The target is a SAM domain-containing protein from Timema.

Target sequence: MEPDSSTSELKRKPYPAFLRQPDGLNASQKELFLWAKHSYYLNKSVQRALSWGNPSSWSVLDVAKFVATIPGCELKAYIFIQEEIDGETFLMMAQSDLVKLMGFKLGPAVKIYNSIVLLRMKWNV

Starting minibinder sequence: SNKTLKQQRTFIIPKEQKDKMLDTVDEFIKIATDDPDIPKPPFKLDGVTTVTHTNGDTETKITVIIKFNKKTKTYKITITLEQTLLDN

Predicted complex (target, then binder):
């Protein structure tokens, strides 16, 4: 009946301690840690957004707000406002739409598309 | 298909860096499963290790394939992350 592991490391911090990159990592370790961190935050962005209601009903501003929560996409969220992308349109977008039509670099485009896939998985019952 | 999101990356690691890299893979697993208490898997240094974990309505499967190249004295580590959202 003890709150296991709750006493110590992760409580009361703005980020979980295990997400902070240690010092002295080589290049491959840094790349792996960065991938872990981006995957973690992408999933948290999607999980948080599930509380906003059905993404197909999101306004243009809701879509932009969601994109702004994705690491590395914060400064690109305004493009969704400019292109008037609402929730229905957002959920139908392919990765190629992000790159070819909206001018995203491949990195951000992959992250945004992965978030769309995760949203579809939850709501495409 | 639409029920599983899959990501994969491959790393080439000098033999001397293997233990530190596997510690980082352990950290990756804890982060990806959102469970800091998940035990470190017994990685197979010339084989396949798979971790499957469910946290709430998300199933996370991590596959770590490790191969050693005697000629170059390097480990090739391929990590596959698969995430599936479960319905209740």
């Amino acid at each position: 009946m003890e709150p296991d592991s709750s006493t110590s490391e992760l409580k009361r911090k703005p980020y979980p301690a295990f997400l902070r990159q240690p010092d002295g990592l080589n290049a491959s370790q840094k790349e792996l840690f960065l991938w872990a961190k981006h995957s973690y935050y992408l999933n948290k962005s999607v999980q948080r957004a599930l509380s906003w209601g059905n993404p197909s009903s999101w306004s243009v501003l809701d879509v932009a707000k969601f994109v702004a929560t994705i690491p590395g996409c914060e400064l690109k969220a305004y493009i969704f406002i400019q292109e008037e992308i609402d929730g229905e349109t957002f959920l139908m977008m392919a990765q190629s739409d992000l790159v070819k039509l909206m001018g995203f670099k491949l990195g951000p485009a992959v992250k945004i598309y992965n978030s769309i896939v995760l949203l579809r998985m939850k709501w495409n019952v | 298909s639409n029920k599983t999101l899959k990501q994969q990356r491959t790393f080439i690691i000098p033999k001397e860096q293997k233990d530190k890299m596997l510690d980082t893979v352990d950290e990756f697993i804890k982060i990806a499963t959102d469970d800091p208490d998940i035990p470190k898997p017994p990685f197979k240094l010339d084989g396949v290790t798979t971790v499957t974990h469910t946290n709430g309505d998300t199933e996370t499967k991590i596959t770590v394939i490790i191969k050693f190249n005697k000629k170059t004295k390097t480990y090739k580590i391929t990590i596959t992350l698969e995430q599936t959202l479960l319905d209740n």

All structures and effects described here come from computational prediction, and none has been confirmed by experiment.

## Variant 1: F11Y+Q83E

The binder's F11, on strand 1, rests against the target's S28, E31 and L32, while Q83, on strand 4, hydrogen bonds to the target's N43. Together, F11Y+Q83E is predicted to boost binding, and this variant becomes the parent, the design on which further mutations are made.

Both new residues keep the old partners, so the contacts do not explain the gain. Tyrosine adds a hydroxyl near an acidic side chain and glutamate is a good hydrogen bond acceptor, but neither can be credited alone.

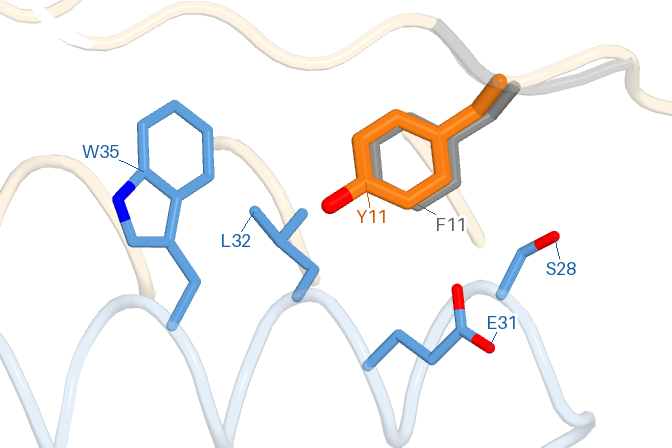
F11Y beside the target's S28, E31, L32 and W35, with the old side chain in gray, the new one in orange and target residues in blue. Here and below, any dashes link polar atoms that lie close in one sampled model; some don't hold up in repeat predictions, and the text doesn't count them.

## Variant 2: L85Q

Farther along strand 4, the binder's L85 touches the target's M121. With L85Q, predicted affinity rises, and the mutation joins the parent.

Glutamine keeps M121 and also reaches K122, although the binder's T24 and E27 lose contact with the target's F33. A side chain with a nonpolar stem and a polar tip may suit a spot shared by methionine and lysine.

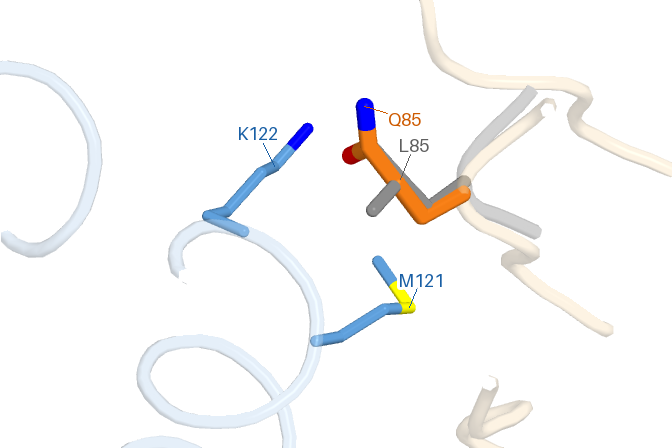
L85Q next to the target's M121 and K122.

## Variant 3: Y11F+I31L

In the parent's model, Y11 packs against the target's S28, E31 and L32 and hydrogen bonds to E31. The binder's I31, on helix 1, nestles among the target's Y15, F18, L19, F33, A36 and Y40. Y11F+I31L is predicted to diminish binding and is dropped.

Phenylalanine keeps the packing but cannot make the hydrogen bond, and leucine holds on to only F18 and A36. Moving isoleucine's branch point may spoil the fit, though either mutation could be responsible.

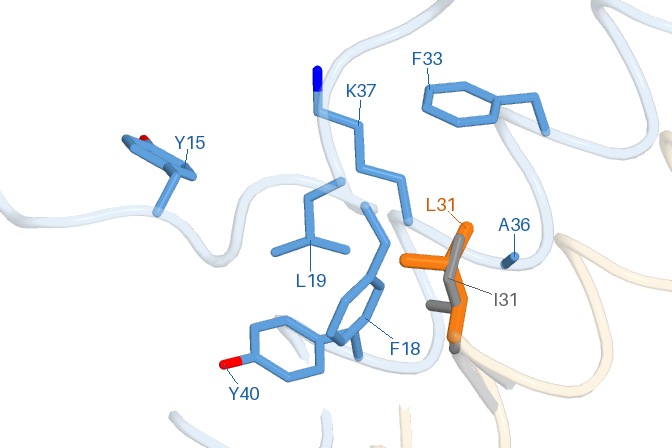
I31L among target residues including F18, L19, F33, A36 and Y40.

## Variant 4: F28Y

The binder's F28, on helix 1, lies against the target's L32, W35 and A36. Predicted affinity falls sharply with F28Y, so the parent stays.

Tyrosine touches the same residues, while the binder's L5 loses the target's N114. The likely problem is the hydroxyl: burying a polar group in a greasy site is costly without a hydrogen bond to compensate.

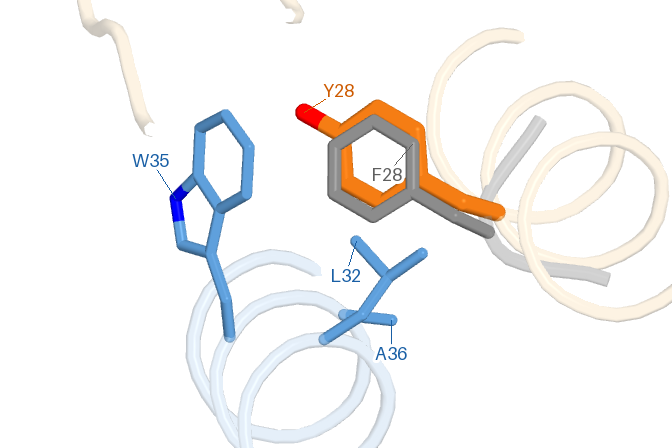
F28Y against the target's L32, W35 and A36.

## Variant 5: L5V+I79M

On strand 1, the binder's L5 contacts the target's N114, V117 and L118. On strand 4, I79 contacts the target's L32 and W35. L5V+I79M is predicted to diminish binding greatly and is discarded.

The shorter valine no longer reaches N114, and methionine keeps W35 but loses L32. Both replacements are hydrophobic, which suggests that reach and shape matter at one or both positions.

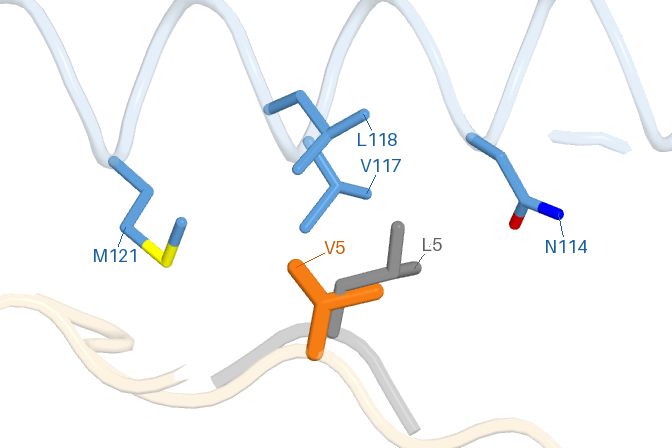
L5V near the target's N114, V117, L118 and M121.

## Variant 6: E83N+Q85I

The parent's E83 hydrogen bonds to the target's N43, and Q85 leans on the target's M121 and K122. E83N+Q85I brings a steep fall in predicted affinity and is not kept.

Asparagine still bonds to N43, and isoleucine adds L118. The binder's T24 and E27 regain the target's F33, but L5 loses V117, and T58 switches its hydrogen bond from the target's K122 to Q47. Removing a negative charge and a polar tip near K122 may unsettle this end of the interface, despite the added packing.

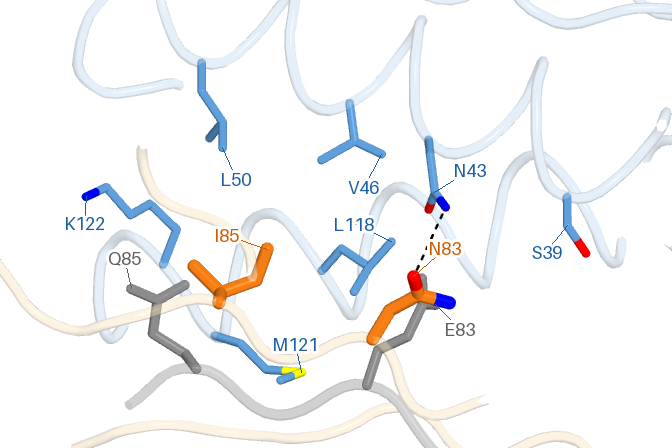
E83N+Q85I with target residues including N43, L118, M121 and K122.

## Variant 7: Q17D+I31F

Both mutations are on helix 1, where Q17 hydrogen bonds to the target's N26 and I31 fills the hydrophobic patch around the target's F18, F33 and Y40. The pair is predicted to diminish binding substantially, leaving the parent in place.

Aspartate only grazes N26, perhaps because it is shorter. Phenylalanine retains F18, L19, F33 and A36 but loses Y15 and Y40. The binder's T24 and E27 pick up F33, apparently too little to compensate.

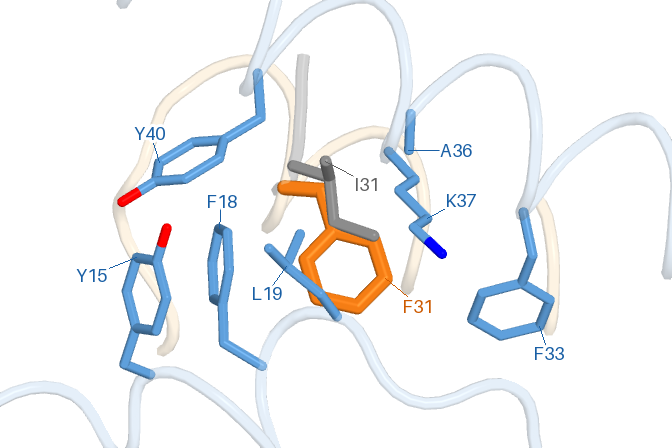
I31F surrounded by target residues including Y15, F18, F33 and Y40.

## Variant 8: E27L+L81M

The binder's E27, on helix 1, only brushes the target's Y15 and F18, while L81, on strand 4, sits against the target's W35. Predicted affinity rises with E27L+L81M, and both mutations enter the parent.

Leucine packs against F18, P22 and F33, and methionine keeps W35. The binder's K20 and T24 give up hydrogen bonds to the target's Q29, with K20 packing against it instead, and M21 loses S28. Replacing a charge with a hydrophobic group beside aromatic rings is a plausible source of the gain, but L81M may contribute too.

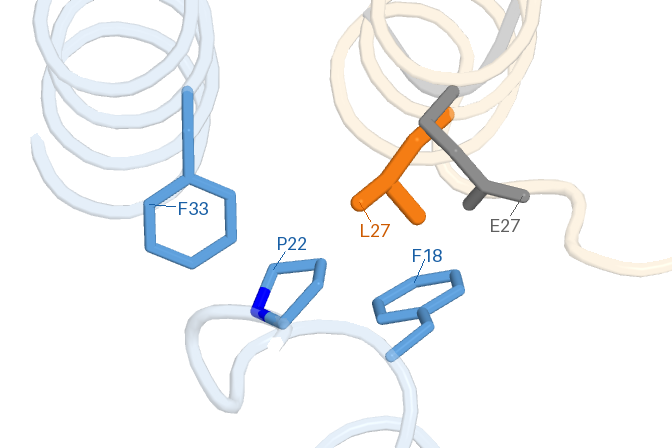
E27L facing the target's F18, P22 and F33.

## Variant 9: F28M

This mutation replaces the binder's ring that rests on the target's L32, W35 and A36. F28M leaves predicted affinity essentially unchanged, and the parent keeps phenylalanine.

Methionine covers the same residues. Taken with F28Y, this suggests that the site needs nonpolar bulk but does not require an aromatic ring.

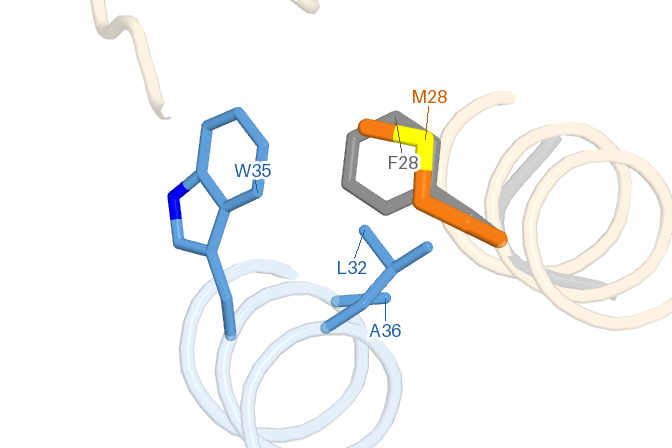
F28M alongside the target's L32, W35 and A36.

## Variant 10: Y11F+V25M

The parent's Y11 packs around the target's E31 and hydrogen bonds to it, and V25, on helix 1, touches the target's L32. Y11F+V25M is predicted to make little difference to binding and is not adopted.

Both positions keep their packing. The bond to E31 disappears, while the binder's K20 trades packing on the target's Q29 for a backbone hydrogen bond. Unless V25M masks a loss, the tyrosine hydroxyl seems dispensable, which points to I31L as the likelier problem in variant 3.

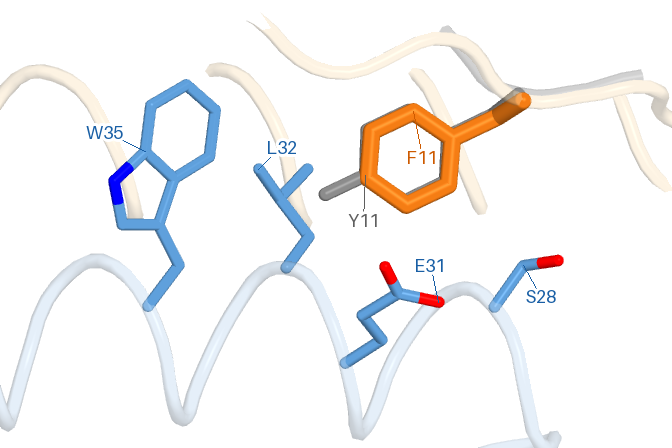
Y11F by the target's S28, E31, L32 and W35.

## Variant 11: T24Q+K30F

On helix 1, T24 contacts the target's Q29 and L32, and K30 makes only glancing contact with the target's F18. Predicted affinity falls with T24Q+K30F, and the parent stands.

Glutamine keeps Q29 but exchanges L32 for L25. Phenylalanine packs on F18, while the binder's P36 loses that same residue. The new contacts may simply displace more useful ones.

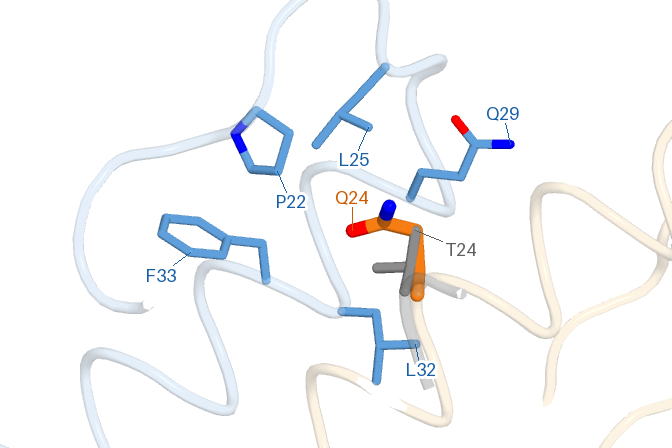
T24Q amid target residues including L25, Q29 and L32.

## Variant 12: R9F+P36V

The binder's R9, on strand 1, packs against the target's E31 and W35 and forms a salt bridge with E31. P36, in a binder loop, touches the target's F18. R9F+P36V is predicted to diminish binding severely and is set aside.

The model cannot place this variant with confidence, so its contacts are unknown. Phenylalanine cannot form the salt bridge, and losing proline could loosen the loop; either might account for the result.

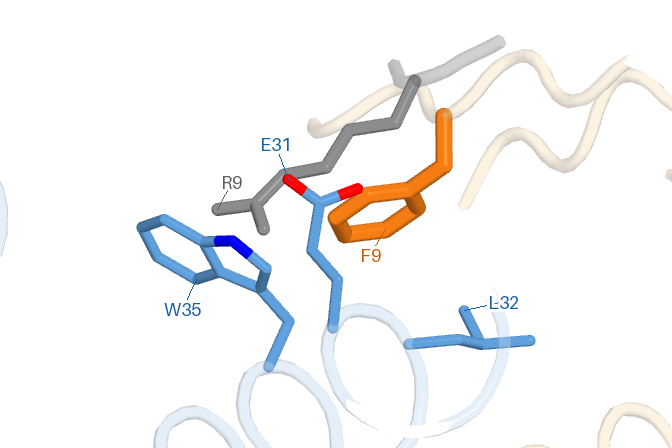
R9F near the target's E31, L32 and W35.

## Variant 13: K20H

The parent's K20, on helix 1, hydrogen bonds to the backbone of the target's D23 and packs against Q29. Predicted affinity holds about level with K20H, so lysine stays.

Position 20 now makes a backbone hydrogen bond with Q29. The binder's T24 also bonds to Q29, and M21 regains the target's S28. This polar edge seems to allow alternative arrangements of similar value.

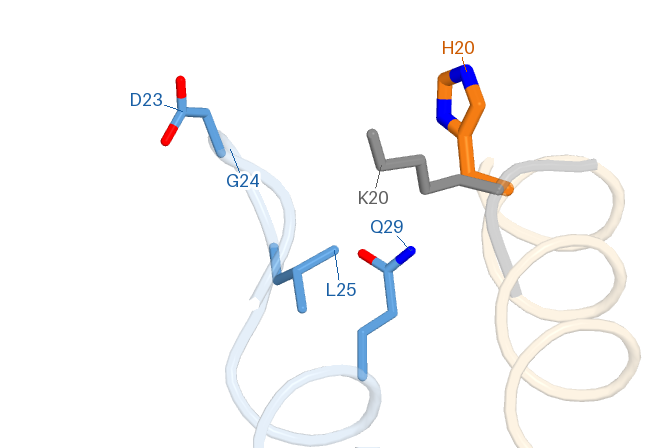
K20H next to the target's D23, G24, L25 and Q29.

## Variant 14: K3A+M81Y

K3, in a binder loop, skims the target's M121 and N124, while M81 lies against the target's W35. The combination is predicted to diminish binding and is not carried forward.

Alanine still grazes M121, and tyrosine still packs on W35. The binder's E83 gains a salt bridge to the target's K122, but Q85 loses K122 and K20 loses its packing on Q29. A rigid ring may fit less easily than leucine or methionine at position 81, though K3A cannot be ruled out.

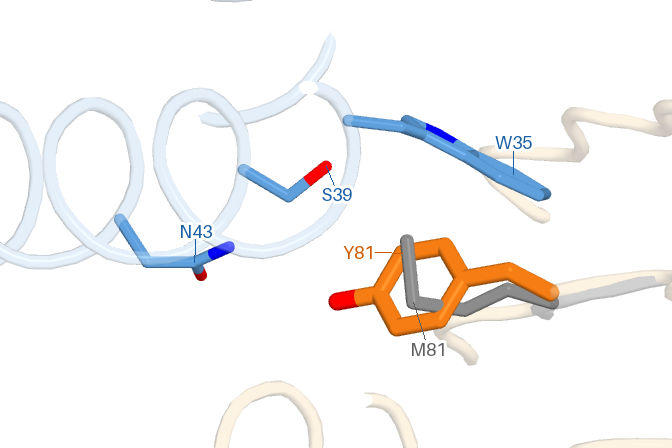
M81Y beside the target's W35, S39 and N43.

## Variant 15: Q7M+F28Q

The binder's Q7, on strand 1, both packs against and hydrogen bonds to the target's W35. F28 contacts that same tryptophan, along with L32 and A36. With Q7M+F28Q, predicted affinity falls steeply, and the parent is retained.

No reliable binding arrangement emerges. Methionine lacks the amide that bonded to W35, and glutamine brings polarity to position 28. The latter fits the lesson of F28Y and F28M, but the two effects cannot be separated.

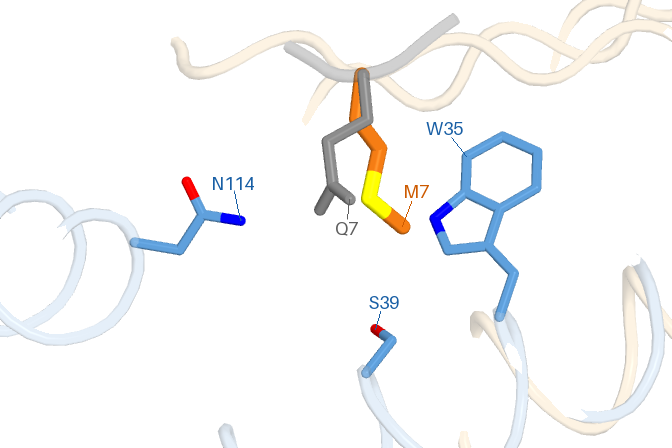
Q7M, overlaid on the parent's pose, with the target's W35, S39 and N114.

## Variant 16: K3R+E83L

The parent's K3 has only a light touch on the target's M121 and N124, whereas E83 hydrogen bonds to the target's N43. K3R+E83L is predicted to diminish binding, so neither mutation is kept.

Arginine packs on N124 and hydrogen bonds to both N124 and the backbone of M121. Leucine loses the N43 bond and scarcely reaches L118 and M121. The loss at position 83 may outweigh the new bonds at the binder's tip.

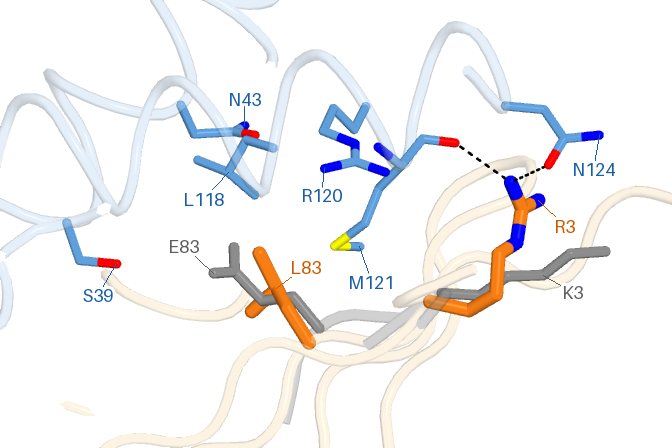
K3R+E83L with target residues including N43, L118, M121 and N124.

## Variant 17: I31F

The parent's I31 sits among the target's F18, L19, F33, A36 and Y40. With I31F alone, predicted affinity falls, and isoleucine stays.

Phenylalanine adds K37 but loses Y40. The binder's D34 also loses Y40, L27 loses P22, and K20 loses its packing on Q29, although M21 gains S28 and T24 bonds to Q29. The larger ring probably nudges its neighbors out of place. Together with variant 3, this suggests a site suited to isoleucine's particular shape.

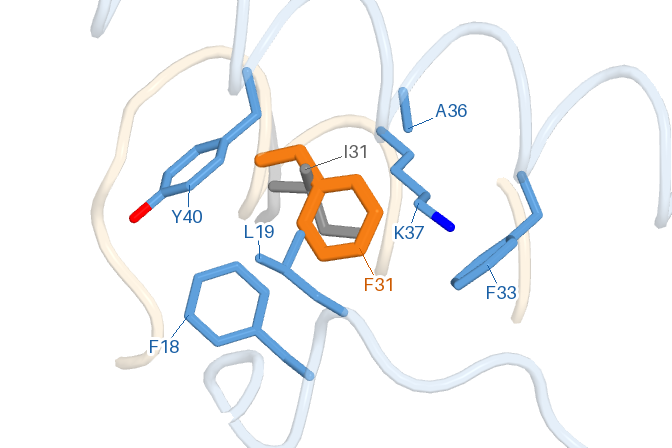
I31F within the patch formed by the target's F18, L19, F33, A36, K37 and Y40.

## What this target wants

The best design is variant 8, which carries F11Y+E27L+L81M+Q83E+L85Q and is predicted to bind far better than the starting design.

Final sequence: SNKTLKQQRTYIIPKEQKDKMLDTVDLFIKIATDDPDIPKPPFKLDGVTTVTHTNGDTETKITVIIKFNKKTKTYKITITMEETQLDN

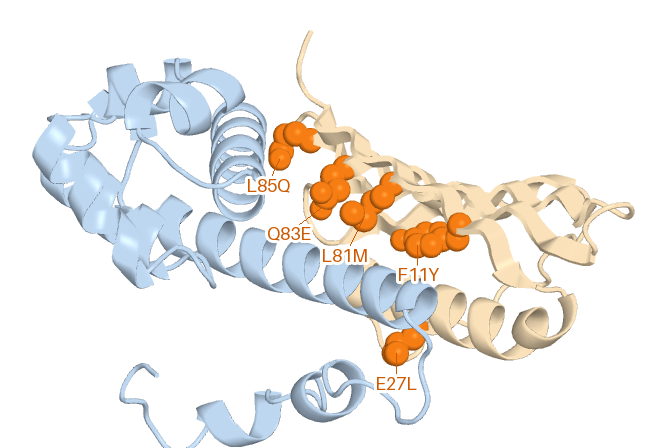
The final complex, with the target in pale blue, the binder in pale orange and side chains that differ from the start as orange spheres.

The predictions favor a well-fitted hydrophobic center. Against the target's L32, W35 and A36, binder position 28 needs nonpolar bulk, either phenylalanine or methionine, supported by I79 and M81. The target's patch around F18 and F33 is best served by the binder's I31 and L27, while L5 covers the target's V117 and L118.

Around that center, the favored design keeps polar partners: the binder's Q7 for the target's W35, R9 for E31, Q17 for N26, E83 for N43, and Q85 for M121 and K122. Apart from position 85, these were changed only in pairs, so their individual importance is uncertain. Binder position 20 accepts lysine or histidine, and position 11 appears to take either phenylalanine or tyrosine.

The predictions argue most clearly against a hydroxyl at binder position 28 and a bulky ring at 31. Paired mutations also advise caution about shortening L5 or Q17, or making positions 7, 9, 83 and 85 hydrophobic. Extra contacts alone are a poor guide, since several variants gain them while predicted affinity falls.